# Changing a nanobody against a PaaI family thioesterase

The target is a PaaI family thioesterase from Nevskiaceae.

Target sequence: MAELKLSAAEVQALIRGGLPAAAQHGVEIAQVTPHESRIRVPFHEGMLRPGGVISGPTLFAAADTAMYALVLARAGAQLMAVTSNMTINFLNKAAAGDVLGHARLLKFGRRLVVMDVALSTGAAPEVVVAHATGSYALPMA

Starting nanobody, numbered sequentially along the chain: QVQLQESGGGLVQAGGSLRLSCAASGSIISIGIMTWYRQAPGKQREWVATMFNQGVTVYASSVEGRFTLSRDNAKNTVYLQMNSLKPEDTAVYYCNLFRGRQDYWGQGTQVTVSS

Computed backbone of the complex, before any changes:
């Protein structure tokens, strides 16, 4: 059975400890399971682009954080795990609000963890505004 | 060449304390991430605590409140103060330096907590 090596609270502490901006802005790891993670990036005005929508770079970073959270929860505190690739599609206008990321495990390989992430905002949590597919490289044991 | 040397392990009774040291050579520890892991016989290695390069410390739930990381930059050494030790803390403790996208590992030091 696949098991979690870290709780959501432990993953959150590691992410905030390693990324001062995540701590400053209160990034939350709301849930982890053996196959999913859910994160929330609380809204702040720095997330907006001209025109008042959540910027592409903000959505990209949220997707990456959601994937990293799932990797840490499953693999433990392997802080040298790194993004190998990520492709993001921007699907709908991302209205101002919290950014919500939902990562799903597609394959947990020995050296590569493959995932996707659906992103939405708190203004319309049911509307997927961006979708990413990507992978993380795990260090050799 | 980066080398890490753990020390300070030993036998202690439950409720006691030990201070582990991880001394580094070939790299300045304040620019890397220092992590302690432990491995008990027959178990997988588990994360214990991490000190990020800015000095922020994070602990596993099982040790929070009992273990404390500190760093002496002049001696290029990180310390793990372990208080209120329990038999389940018995393990080989390893330090790790993550720097420049590479992991460096020490050889480990044995901690045995008797009941």
């Amino acid at each position: 059975m696949a098991e979690l090596k870290l709780s959501a609270a432990e993953v959150q502490a590691l992410i905030r400890g390693g990324l001062p901006a995540a701590a400053q802005h209160g990034v939350e790891i709301a849930q982890v399971t053996p196959h999913e993670s859910r994160i929330r990036v609380p809204f702040h005005e720095g997330m907006l682009r001209p025109g008042g929508v959540i910027s592409g770079p903000t959505l990209f970073a949220a997707a990456d954080t959601a994937m990293y959270a799932l990797v840490l929860a499953r693999a433990g505190a392997q802080l040298m795990a790194v993004t190998s690739n990520m492709t993001i599609n921007f699907l709908n206008k991302a209205a101002a609000g919290d950014v919500l990321g939902h990562a799903r495990l597609l394959k947990f390989g020995r050296r590569l963890v493959v995932m996707d992430v659906a992103l939405s905002t708190g203004a319309a949590p049911e509307v997927v505004v961006a979708h990413a597919t990507g992978s993380y490289a795990l260090p050799m044991a | 060449q980066v080398q890490l040397q753990e020390s300070g392990g030993g036998l202690v009774q439950a409720g006691g304390s030990l201070r582990l040291s991880c001394a580094a050579s070939g790299s300045i520890i304040s620019i890397g991430i220092m992590t302690w892991y432990r491995q008990a016989p027959g178990k997988q290695r588990e994360w214990v605590a991490t000190m990020f390069n800015q000095g922020v410390t994070v602990y596993a739930s099982s040790v929070e409140g009992r273990f404390t990381l500190s760093r002496d930059n002049a001696k290029n050494t990180v310390y793990l103060q372990m208080n209120s030790l329990k038999p389940e803390d018995t393990a080989v403790y390893y330090c790790n330096l993550f720097r420049g996208r590479q992991d460096y590992w020490g050889q480990g030091t044995q901690v045995t907590v008797s009941s």

All structures and effects on binding here are computed predictions, not measurements.

## Step 1: F52L

The template, meaning the best design so far, is initially the starting nanobody. Its Phe52, in CDR2, packs against target Leu14, Gly17, Gly18 and Leu79. Is F52L harmful or helpful?

Prediction: Very harmful, apparently. The variant has no reliable placement on the target. Leucine is hydrophobic, but probably cannot replace a flat ring lying over two helical glycines.

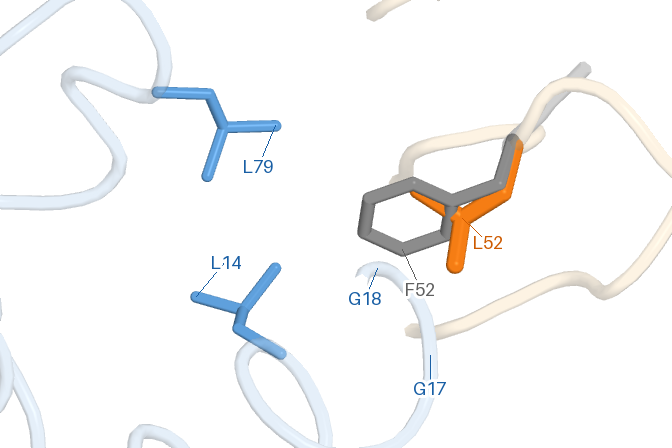
F52L overlaid on the template's pose near target Leu14, Gly17, Gly18 and Leu79, with the old side chain gray, the new one orange and target residues blue. Here and below, any dashes link polar atoms that lie close in one sampled model; the description keeps to bonds found in a majority of the models.

## Step 2: T35V

Binder Thr35, in CDR1, has no consistent target contact. Is the T35V variant a stronger binder than the template, or a weaker one?

Prediction: Neither; it binds about equivalently. The similarly sized valine makes no lasting contact either, so the hydroxyl seems unimportant. The template keeps threonine.

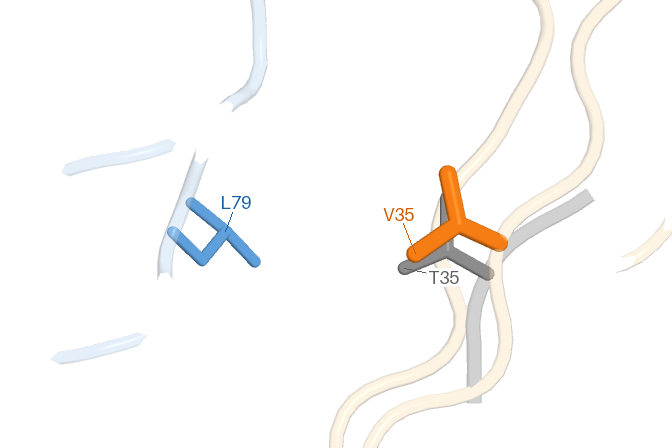
T35V beside target Leu79.

## Step 3: V56S and V58F

In CDR2, Val56 grazes target Gly17, while Val58 rests on target Ala13 and Leu14. Following V56S and V58F, how does binding compare with the template's?

Prediction: The variant binds worse, and its position is uncertain. Phenylalanine may crowd the target helix, though serine could also contribute.

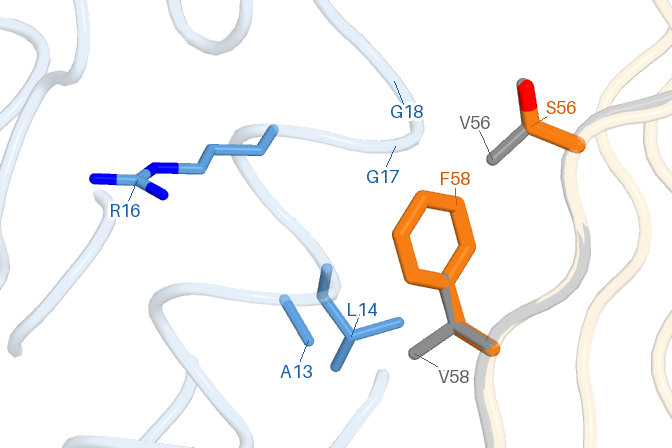
V56S and V58F overlaid on the template's pose near target Ala13, Leu14, Arg16, Gly17 and Gly18.

## Step 4: D103E

Binder Asp103, in CDR3, lies against target Met80. Does the D103E variant outperform the template at binding?

Prediction: Yes, it outperforms, and becomes the template. Glutamate keeps the charge and adds a methylene group, but holds no steady target contact here, so contacts do not explain the gain.

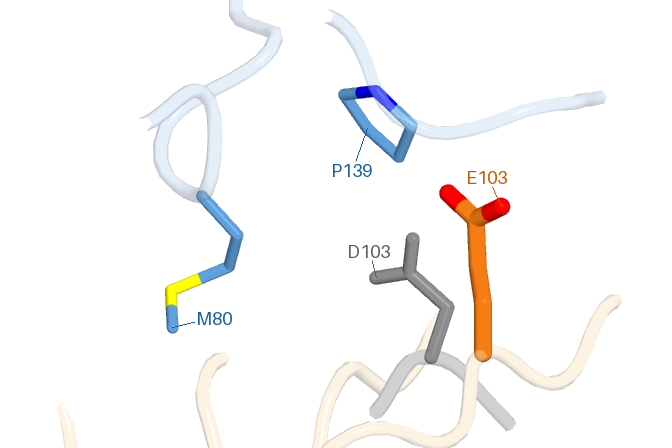
D103E near target Met80 and Pro139.

## Step 5: T50I and F52S

In CDR2, Thr50 brushes target Leu14 and Leu79, residues that Phe52 also covers. Do T50I and F52S reduce affinity?

Prediction: Yes, they reduce it sharply, and no clear binding arrangement emerges. Small, polar serine probably leaves the ring's patch exposed; the effect of isoleucine cannot be separated.

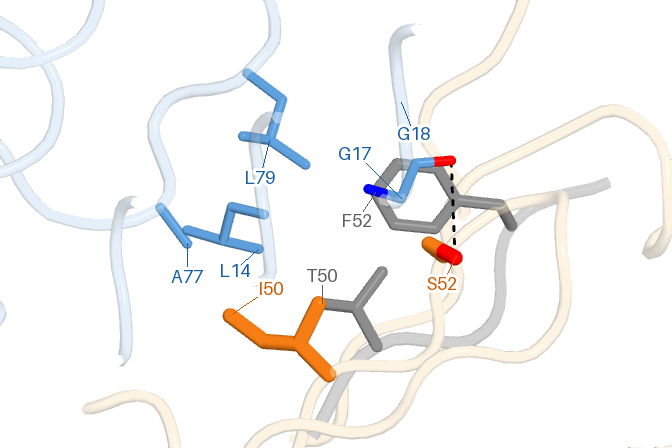
T50I and F52S near target Leu14, Gly17, Gly18, Ala77 and Leu79.

## Step 6: F52N and V56A

Binder Phe52 and Val56 both meet target Gly17, the valine only lightly. Does combining F52N and V56A represent an improvement in binding?

Prediction: No, a large regression, with no dependable pose. Asparagine's amide likely suits this nonpolar surface poorly, although trimming Val56 may also matter.

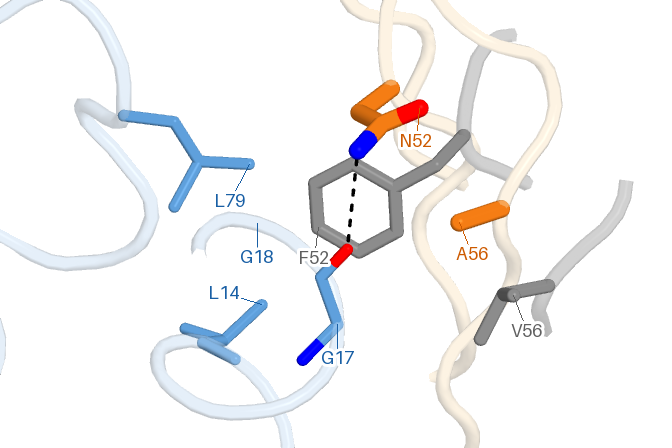
F52N and V56A near target Leu14, Gly17, Gly18 and Leu79.

## Step 7: F52H and G100M

Binder Phe52 spans the target's glycines and flanking leucines, whereas Gly100, in CDR3, has no regular contact. Are F52H and G100M together harmful or helpful?

Prediction: Strongly harmful, apparently. The nanobody's placement becomes unclear. Histidine is aromatic but perhaps too small and polar, and replacing glycine could also restrict CDR3.

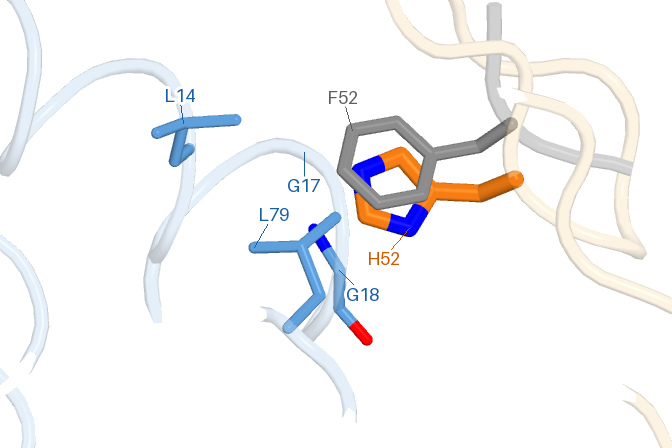
F52H near target Leu14, Gly17, Gly18 and Leu79.

## Step 8: V58M and F98L

Binder Val58 sits on target Ala13 and Leu14, and Phe98, in CDR3, on target Met80. Do V58M and F98L make a stronger binder than the template, or a weaker one?

Prediction: A much weaker one, without a well-defined complex. Both replacements are hydrophobic, which suggests that shape matters at one or both sites.

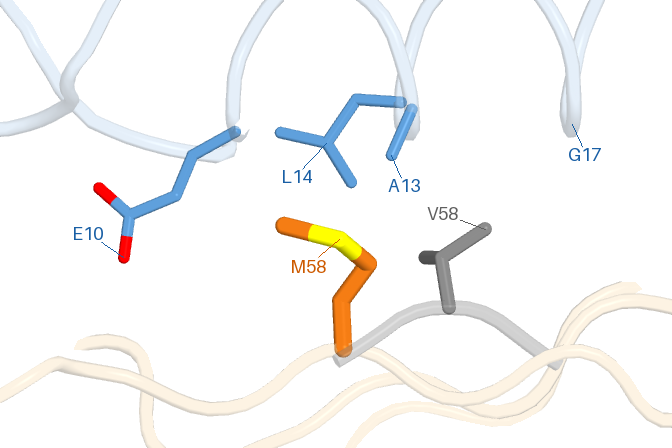
V58M near target Glu10, Ala13, Leu14 and Gly17.

## Step 9: F52R

Binder Phe52 contacts only uncharged target residues: Leu14, Gly17, Gly18 and Leu79. Following F52R, how does binding compare with the template's?

Prediction: The variant binds far worse and cannot be placed with confidence. Arginine probably brings a charge to a patch that offers it no partner.

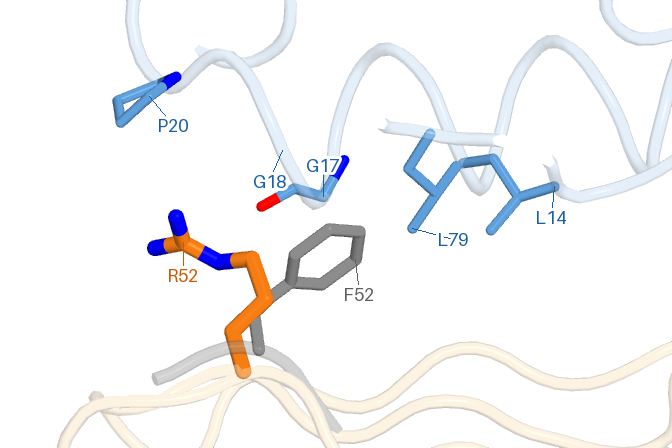
F52R overlaid on the template's pose near target Leu14, Gly17, Gly18, Pro20 and Leu79.

## Step 10: F98R and G100N

In CDR3, Phe98 leans on target Met80, while Gly100 has no persistent partner. Does the variant with F98R and G100N outperform the template?

Prediction: No, it underperforms by a wide margin, and its pose is unresolved. A charged group may fit poorly against methionine, or the loop may need glycine's flexibility.

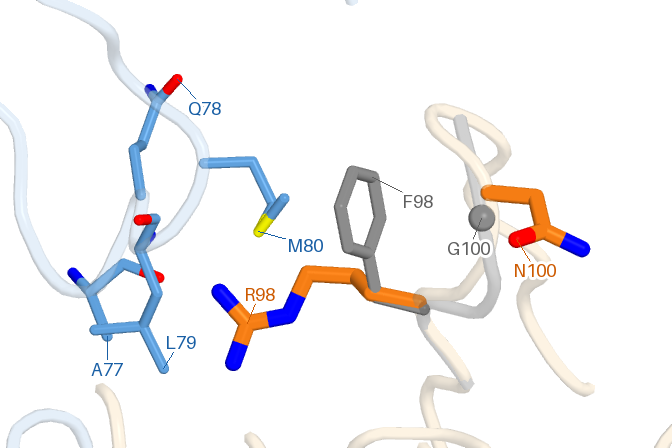
F98R and G100N overlaid on the template's pose near target Ala77, Gln78, Leu79 and Met80.

## Step 11: G32S

Binder Gly32, in CDR1, makes no sustained target contact. Does G32S reduce affinity?

Prediction: No, it raises it, and Ser32 joins Glu103 in the template. Serine also lacks a steady contact. It might stiffen the loop, but the contacts offer no explanation.

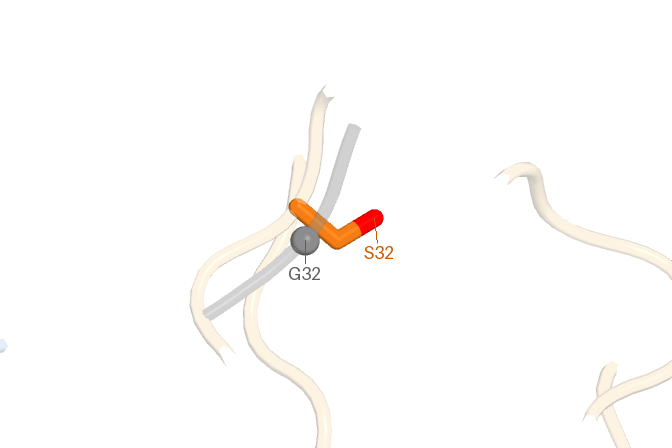
G32S, with no target residue close enough to be drawn.

## Step 12: V58K and F98W

Binder Val58 covers target Ala13 and Leu14, and Phe98 covers target Met80. Do V58K and F98W represent an improvement in binding?

Prediction: No, a severe regression, leaving no trustworthy pose. Lysine's charge or tryptophan's bulk could be responsible; this pair alone cannot tell them apart.

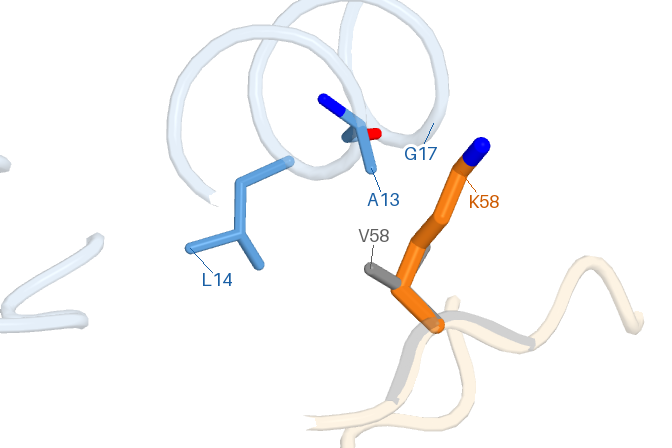
V58K overlaid on the template's pose near target Ala13, Leu14 and Gly17.

## Step 13: T50G and R101N

Binder Thr50 lightly touches target Leu14 and Leu79, and Arg101, in CDR3, skims target Met80. Are T50G and R101N together harmful or helpful?

Prediction: Very harmful, apparently, with the binding position left in doubt. Such light contacts hardly explain the loss. Glycine may loosen the strand leading to Phe52, but neither change is tested alone.

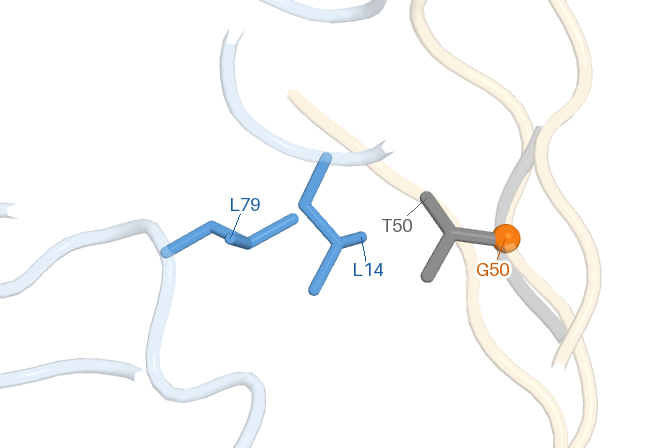
T50G near target Leu14 and Leu79.

## Step 14: V58K

Binder Val58 nestles against Ala13 and Leu14 on the target helix. Does V58K alone give a stronger binder than the template, or a weaker one?

Prediction: A far weaker one, again without a credible placement. A long, charged side chain seems ill suited to this nonpolar spot. Lysine alone could therefore account for step 12, leaving tryptophan's effect unknown.

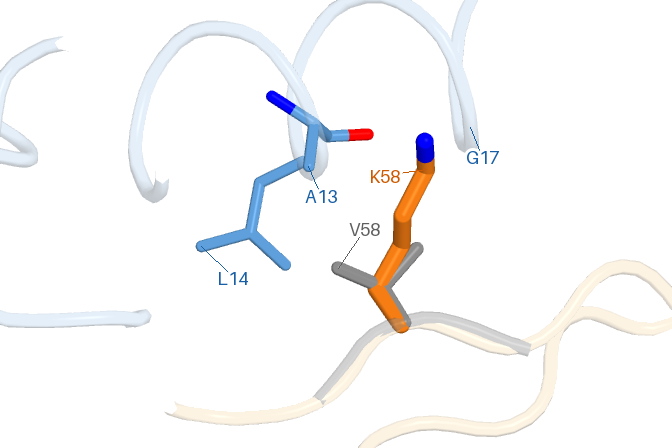
V58K overlaid on the template's pose near target Ala13, Leu14 and Gly17.

## Step 15: R101H

Binder Arg101 just reaches target Met80. Following R101H, how does binding compare with the template's?

Prediction: The variant binds comparably. Histidine loses the faint contact, suggesting that it contributes little. The template keeps arginine.

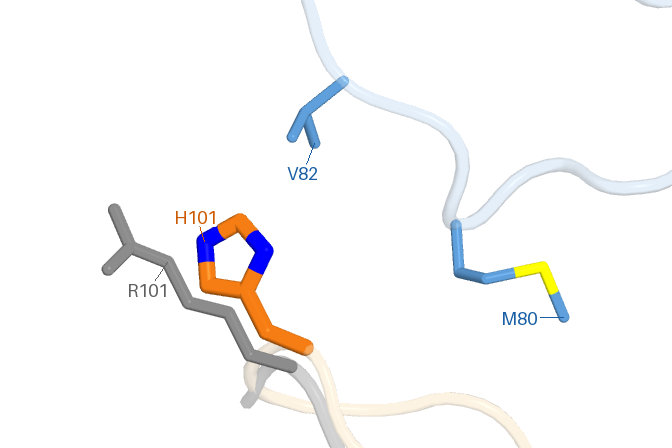
R101H near target Met80 and Val82.

## Step 16: I33V and F98I

Binder Ile33, in CDR1, only grazes target Leu79 in the current template, while Phe98 presses on target Met80. Does the variant with I33V and F98I outperform the template?

Prediction: Yes, it outperforms, and both changes enter the template. Val33 still grazes Leu79, and Ile98 still packs against Met80, so position 98 need not be aromatic. The branched side chains may fit more snugly, but the contacts are unchanged and neither change can be credited alone.

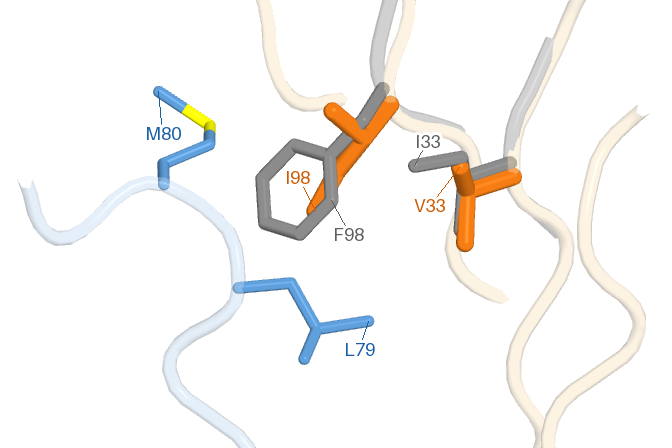
I33V and F98I near target Leu79 and Met80.

## Step 17: F52I

Binder Phe52 still lies across target Leu14, Gly17, Gly18 and Leu79. Does F52I reduce affinity?

Prediction: Yes, it reduces it greatly, and no convincing pose remains. Like leucine, isoleucine probably lacks the broad, flat face needed to cover the glycines.

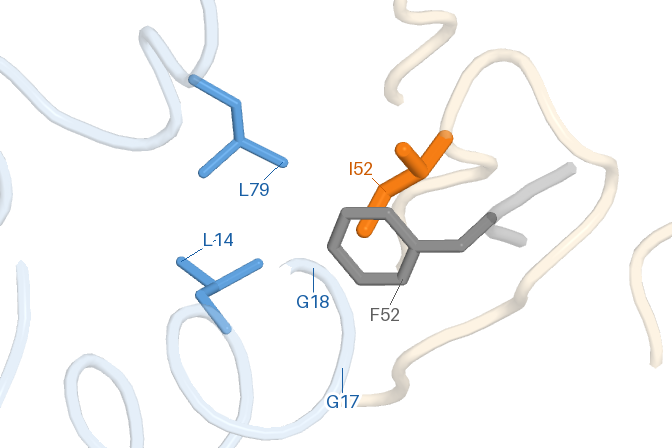
F52I near target Leu14, Gly17, Gly18 and Leu79.

## What this target wants from a binder

The best design comes from step 16 and carries G32S, I33V, F98I and D103E. Its predicted binding is far better than the starting nanobody's, though confidence in the modelled interface is only moderate.

Final sequence: QVQLQESGGGLVQAGGSLRLSCAASGSIISISVMTWYRQAPGKQREWVATMFNQGVTVYASSVEGRFTLSRDNAKNTVYLQMNSLKPEDTAVYYCNLIRGRQEYWGQGTQVTVSS

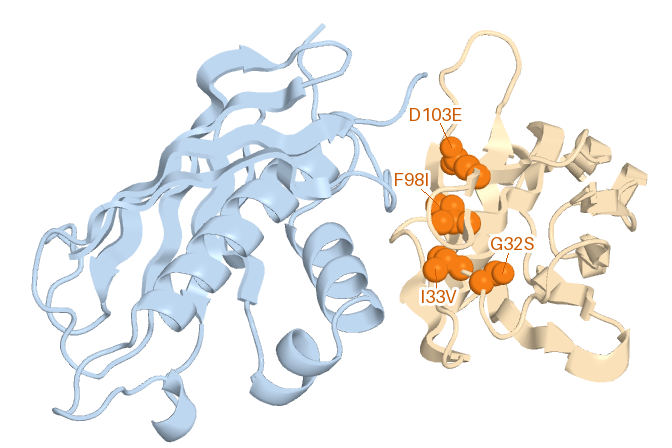
The final complex, with the target pale blue, the binder pale orange and side chains that differ from the start as orange spheres.

The predictions favor close, nonpolar packing from CDR2: phenylalanine at binder position 52, over target Leu14, Gly17, Gly18 and Leu79, and compact valine at 58, against target Ala13 and Leu14.

The framework also carries the modelled interface, although these residues are never varied. Binder Trp47 packs against target Leu6, Glu10, Leu14 and Ala77, Tyr37 hydrogen-bonds to the backbone of target Ala77, and Ser61 makes a backbone hydrogen bond with target Glu10.

At target Met80, the predictions favor hydrophobic Ile98, tested only alongside Val33, and Glu103, which does pack against that methionine in the final model. They also favor Ser32, with no steady contact to explain it.

Above all, the predictions argue against aliphatic, polar or charged replacements for Phe52, and against lysine at 58. Other long or bulky residues at 58, arginine at 98 and changes at 50 look risky too, though that evidence comes only from paired changes.